# Side-chain substitutions in a minibinder against a bacterial transcriptional regulator

The starting design is an 82-residue minibinder that lays two helices and their connecting loop against a largely helical surface of its target, a bacterial transcriptional regulator.

Target sequence: MPYKEKTIEKKYYAIGEVAAMFNVATSLIRFWETEFDIIKPKKNRKGNRQFTIDDIENVKLIYHLVKERGFTLQGAKEMLKNDSSAVKDKMDMIDSLSRVREFLQELRQQIQ

Starting binder sequence: SAKLLAELIKIELEESAKFLKSANETIAMGKELLASGKLSEETAARVKAEIEDINKDKVLQGENDKVTRKKLAKAEEEIRNQ

Co-folded model of the target and the binder:
Amino acid sequence: MPYKEKTIEKKYYAIGEVAAMFNVATSLIRFWETEFDIIKPKKNRKGNRQFTIDDIENVKLIYHLVKERGFTLQGAKEMLKNDSSAVKDKMDMIDSLSRVREFLQELRQQIQ
Amino acid sequence: SAKLLAELIKIELEESAKFLKSANETIAMGKELLASGKLSEETAARVKAEIEDINKDKVLQGENDKVTRKKLAKAEEEIRNQ
């Protein structure tokens, strides 16, 4: 059996890593932290923010509303205030459709 | 405000329309692949399962759109009555 490299997920991510995941400036992540209650990363002893996977999922929700669905900051706050789980379910549904679409497009290319 | 709510609802309906269109296109592609006869039994079963899941999501989104359109009509009525 060939060796297979394991992908190891980190427990904590620095703000620069999070900003890179979404291709945004770190200042935008800091701004969202001040504007949205769902983003509250703890700081380490050096004062650097430590983002958990849950924190990153919350950043993803805000990114989805503001950058992908075109909500204003106030609109995004209203959506998350009313039902953040409904926003997440919708985001997951859109992501799932995209994943299936990509799979089928690749498959179609392979059998043509 | 009623204006903000109406704006948010219109954006939601626009995004729903984009989702439903993409879902329909994706289902059509899956059905074409199944009809090709070129898929392994395992791959064909996965494609069928994904189509069924997308169809369930479409139905749910359509029902949500009915509720959302009623909310929009109410918000627009409130704006007219102000």

The binder's first helix runs from L8, beside target F71, through F19, against target M93, I94 and L97, to L33, beside target L104, L107 and I111. The second helix returns along target F103, V100 and M93.

All structures and effects described here come from computation, not from experiment. Each variant is made from, and compared with, the best design so far, called the baseline.

## I to S at position 11 and R to Y at position 46

With S11 and Y46 together, predicted binding is stronger. S11 keeps the contact with target F71 and adds a hydrogen bond to target R69, which also gains a salt bridge from binder E12. Y46, like the arginine before it, lies against target F103, a plausible partner for an aromatic ring. Either substitution could be responsible, and both enter the baseline.

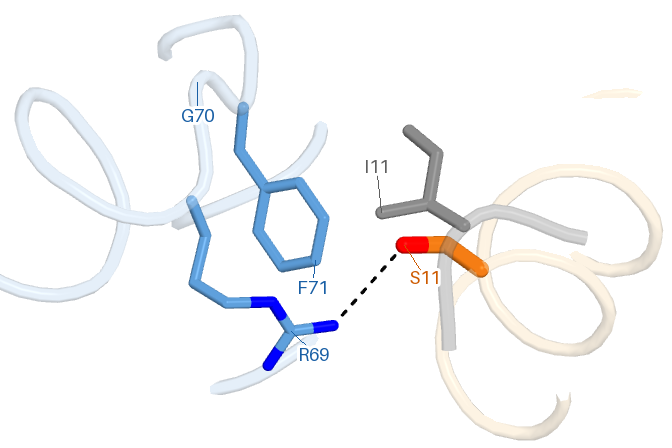
I to S at position 11 near target R69 and F71, with the old side chain gray, the new one orange and target residues blue. Throughout, dashed lines are the polar contacts of just the one model drawn; the description keeps to bonds found in a majority of the models.

## T to D at position 26

Aspartate at position 26 leaves predicted binding about the same. It retains threonine's contacts with target L97 and R101 and forms a salt bridge to the latter, while binder K38 loses its hydrogen bond to the backbone of target I111. These changes may offset each other. T26 stays.

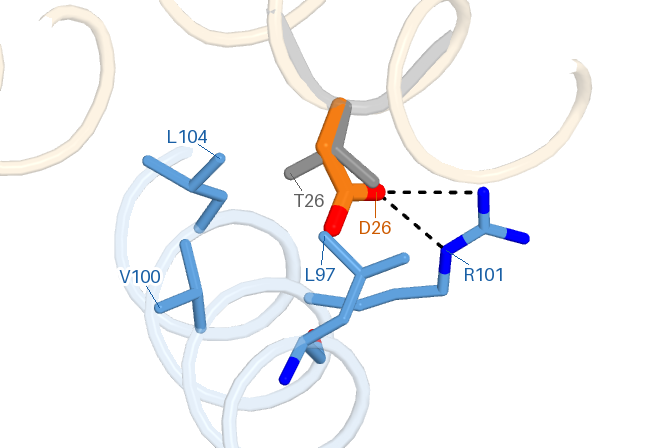
T to D at position 26, with target L97, V100, R101 and L104.

## M to T at position 29

The predicted effect of T29 is neutral. Methionine spans target L104, Q105 and R108, whereas the shorter threonine rests on L104 and hydrogen-bonds to R108. Binder E32 also pairs with R108, so polar contacts may compensate for the lost packing. The baseline keeps M29.

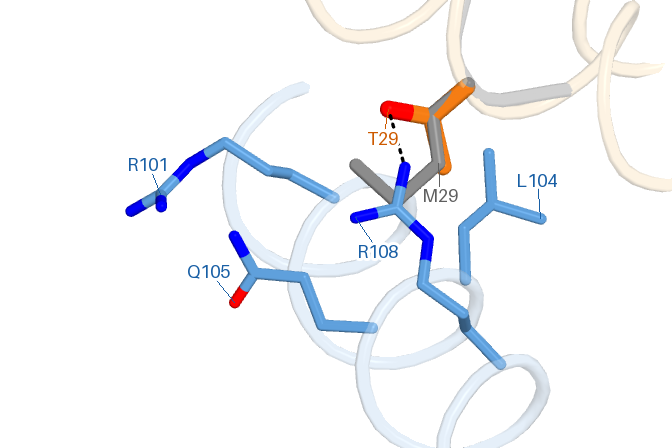
M to T at position 29, with target L104, Q105 and R108.

## L to F at position 33 and I to V at position 54

Combining F33 and V54 makes little predicted difference, and neither is retained. The ring meets the same target residues as leucine: L104, L107, R108 and I111. In the second helix, V54 keeps target L97 and also touches V100. Both sites appear to tolerate a change in hydrophobic size.

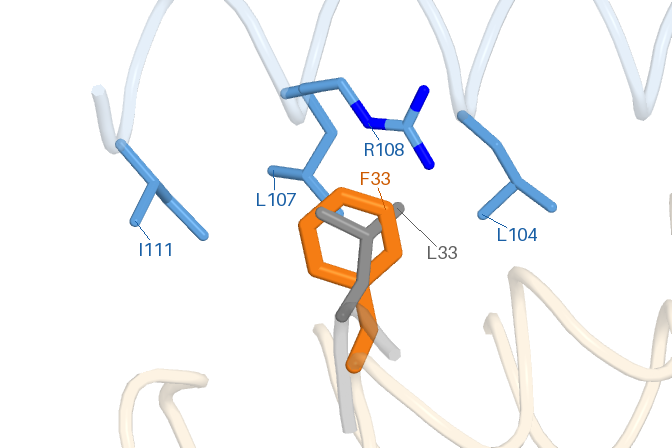
L to F at position 33, with target L104, L107, R108 and I111.

## Q to L at position 61

The L61 variant is a better predicted binder and becomes the baseline. Glutamine only grazes target K90 and M93, but leucine settles against K90, probably using the hydrocarbon stretch of the lysine side chain. Around it, binder E12 and S16 gain hydrogen bonds to K90, and binder L60 meets target M93. One substitution thus seems to seat both helices more closely.

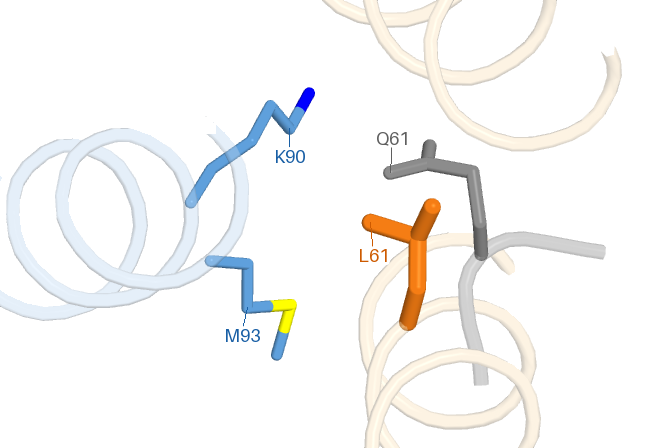
Q to L at position 61, beside target K90 and M93.

## L to F at position 8 and V to E at position 47

Introducing F8 and E47 is predicted to be harmful. L8 fits among target F71, G75, E78 and M79, whereas phenylalanine reaches only M79, suggesting that the ring is too bulky. E47 preserves valine's contact with target L104 but brings a charge to a nonpolar neighbor. Either could explain the decline, and both are dropped.

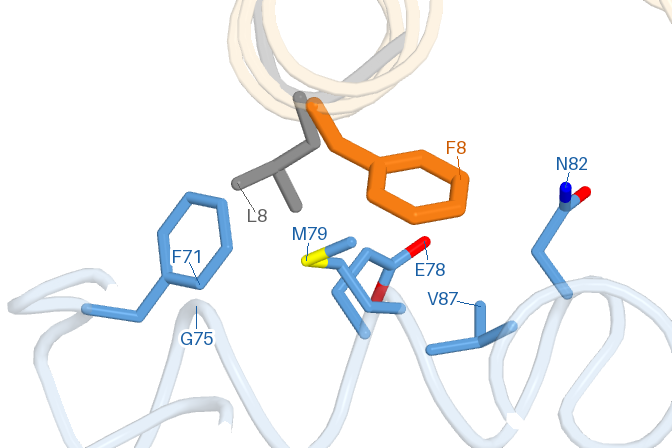
L to F at position 8, with target F71, G75, E78 and M79.

## F to I at position 19 and N to I at position 64

With isoleucine at both 19 and 64, the design is more likely to bind, by the model. Position 19 holds on to target M93 and I94 while exchanging L97 for K90. N64 has no persistent partner, whereas I64 brushes target A86, D89, K90 and M93. The pair may improve the nonpolar fit around K90 and M93, although their contributions cannot be separated. Both are carried forward.

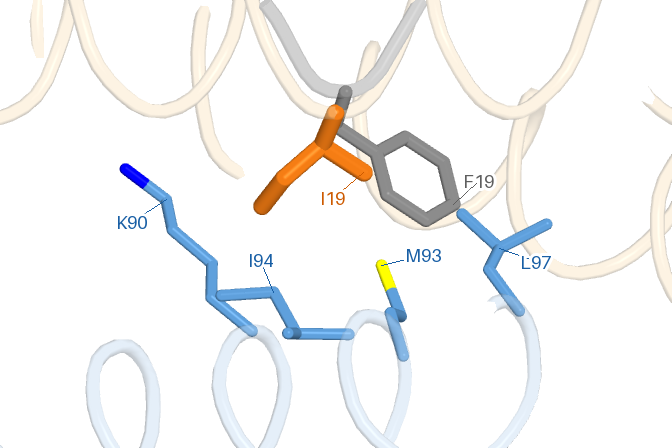
F to I at position 19, with target K90, M93, I94 and L97.

## E to D at position 12

Predicted binding is weaker with D12, so E12 remains. Glutamate forms salt bridges to both target R69 and K90. Aspartate, one methylene shorter, keeps K90 and the contact with target M79 but here loses R69. Binder L4 and L5 also leave target Q74 and N82, suggesting that the shorter reach disturbs the start of the first helix.

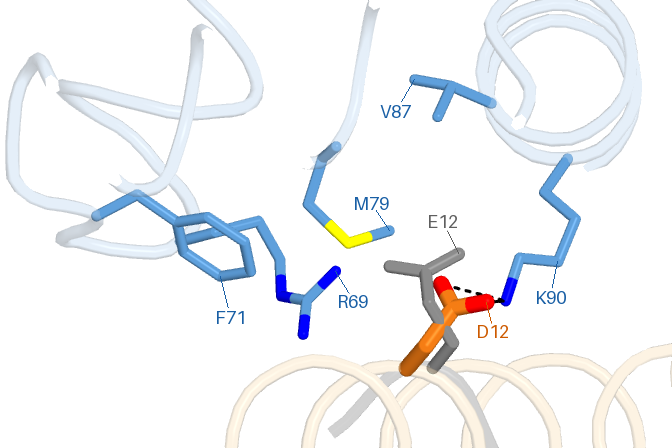
E to D at position 12, with target R69, M79 and K90.

## E to Y at position 50 and D to E at position 65

Y50 with E65 gives a comparable predicted binder, which is not adopted. Tyrosine keeps target V100 and trades the salt bridge to R99 for contacts with target Y3 and F103. Binder Y46 meanwhile loses R99 and F103, so the two rings may compete for one surface. Position 65 gives up only a marginal contact with target K90.

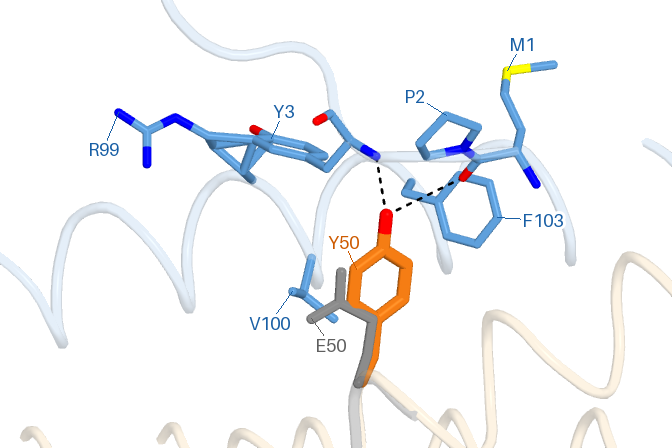
E to Y at position 50, with target Y3, R99, V100 and F103.

## E to D at position 12 and K to S at position 71

The predicted effect of D12 with S71 is negative, and the baseline stands. This time aspartate keeps both salt bridges, but binder S11 loses its hydrogen bonds to target R69, and binder L4 again leaves target Q74. The cost of D12 may therefore lie in how its neighbors adjust, more than in any single bridge. S71 may contribute too, since it lacks lysine's salt bridge to target D83 and hydrogen bond to the N82 backbone.

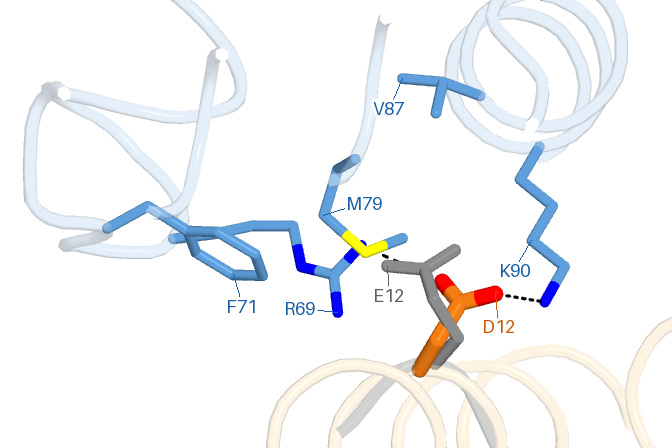
E to D at position 12, among target R69, F71, M79 and K90.

## S to K at position 11 and L to F at position 33

Together, K11 and F33 are predicted to be harmless but bring no gain, and neither is kept. Lysine only skims target R69 and F71, forfeiting serine's hydrogen bonds to R69, while F33 keeps leucine's partners. The contacts do not explain why these losses cost so little.

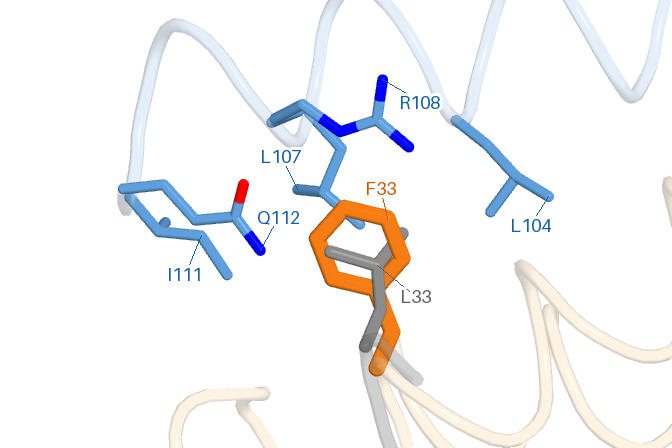
L to F at position 33, beside target L104, L107, R108 and I111.

## E to L at position 25 and E to V at position 32

Predicted binding holds steady with L25 and V32. The salt bridge from E25 to target R101 disappears, as does the faint contact from E32 to target R108. Such charge pairs may be worth little where water competes for them. Both glutamates stay in the baseline.

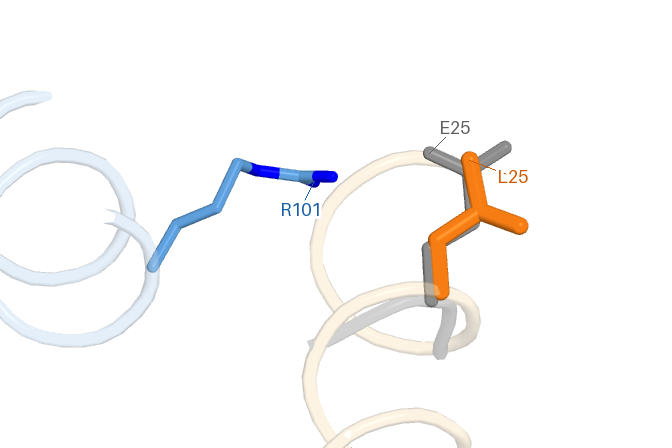
E to L at position 25, beside target R101.

## E to D at position 50

Shortening E50 to aspartate has no appreciable predicted effect and is not carried forward. The residue still touches target V100 but no longer pairs with R99. As with Y50, this suggests that the salt bridge is dispensable.

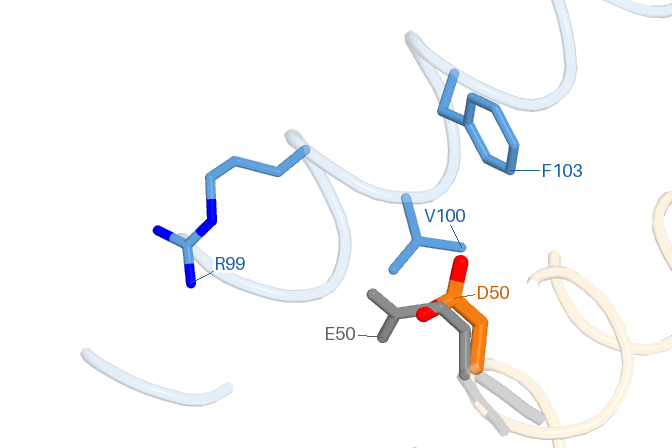
E to D at position 50, with target R99, V100 and F103.

## L to S at position 5 and S to V at position 22

The variant carrying S5 and V22 is about as likely to bind, by the model, as the baseline, which is retained. Position 5 exchanges packing against target N82 for a hydrogen bond to E78. Position 22 does the reverse, giving up hydrogen bonds to target R101 to lie against L97. The exchanges may roughly balance.

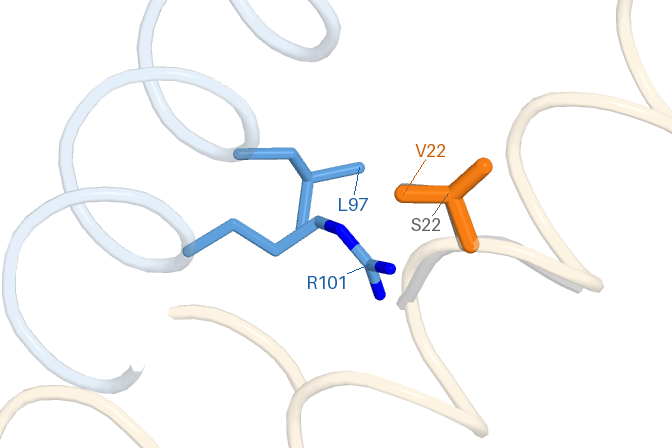
S to V at position 22, with target L97 and R101.

## L to F at position 33 and L to Q at position 60

Pairing F33 with Q60 leaves predicted binding essentially unchanged. F33 again meets the same target residues as leucine. Q60 stays against target M93 and replaces packing on D89 with a hydrogen bond, so this site seems to accept either chemistry. Neither substitution is adopted.

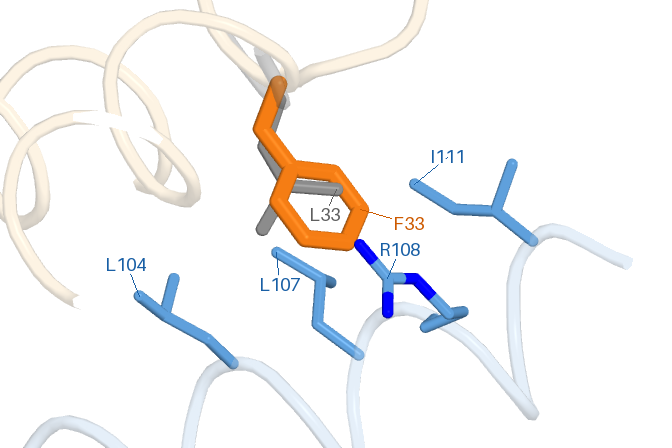
L to F at position 33, among target L104, L107, R108 and I111.

## M to E at position 29 and E to Q at position 32

E29 and Q32 are jointly predicted to be neutral, leaving the baseline as it is. Of methionine's target partners, glutamate keeps L104 but loses Q105 and R108. Q32 turns a slight contact with R108 into a hydrogen bond, which may compensate.

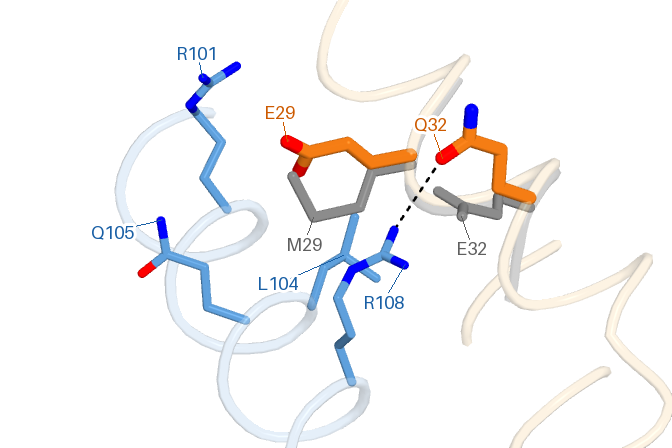
M to E at position 29 and E to Q at position 32, with target L104, Q105 and R108.

## The resulting design and the target's preferences

The best design overall carries S11, I19, Y46, L61 and I64. It is a far better predicted binder than the start, and its interface is modelled with confidence.

Final binder sequence: SAKLLAELIKSELEESAKILKSANETIAMGKELLASGKLSEETAAYVKAEIEDINKDKVLLGEIDKVTRKKLAKAEEEIRNQ

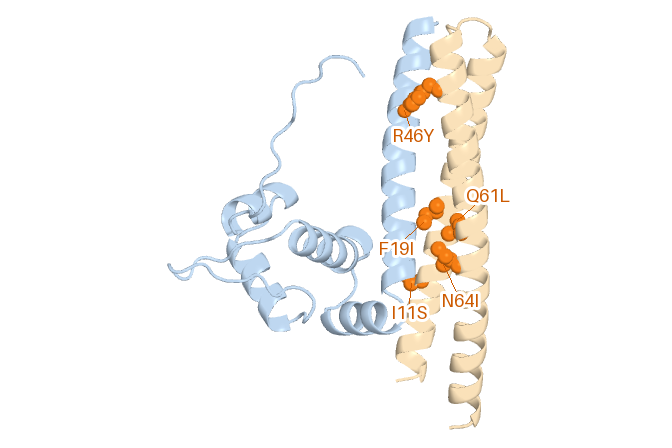
The whole final complex, with the target pale blue, the binder pale orange and side chains that differ from the start as orange spheres.

The predictions favor aliphatic binder side chains around target K90 and M93. The clearest case is L61, while I19 and I64 are supported only as a pair. Near target R69, F71 and M79, they favor leucine at binder position 8 and the full reach of glutamate at 12. A small polar residue at 11 and an aromatic one at 46 are favored jointly, although the hydrogen bonds of S11 appear replaceable.

Along the target helix from L97 to I111, the predictions are more permissive. Binder position 33 accepts leucine or phenylalanine, 54 accepts isoleucine or valine, and 22, 25, 26, 29, 32 and 50 tolerate changes in chemistry without clear benefit. The substitutions to avoid, by the model, are aspartate at 12 and, less certainly because each appears only alongside another change, a bulky ring at 8, an acid at 47 and loss of the lysine at 71.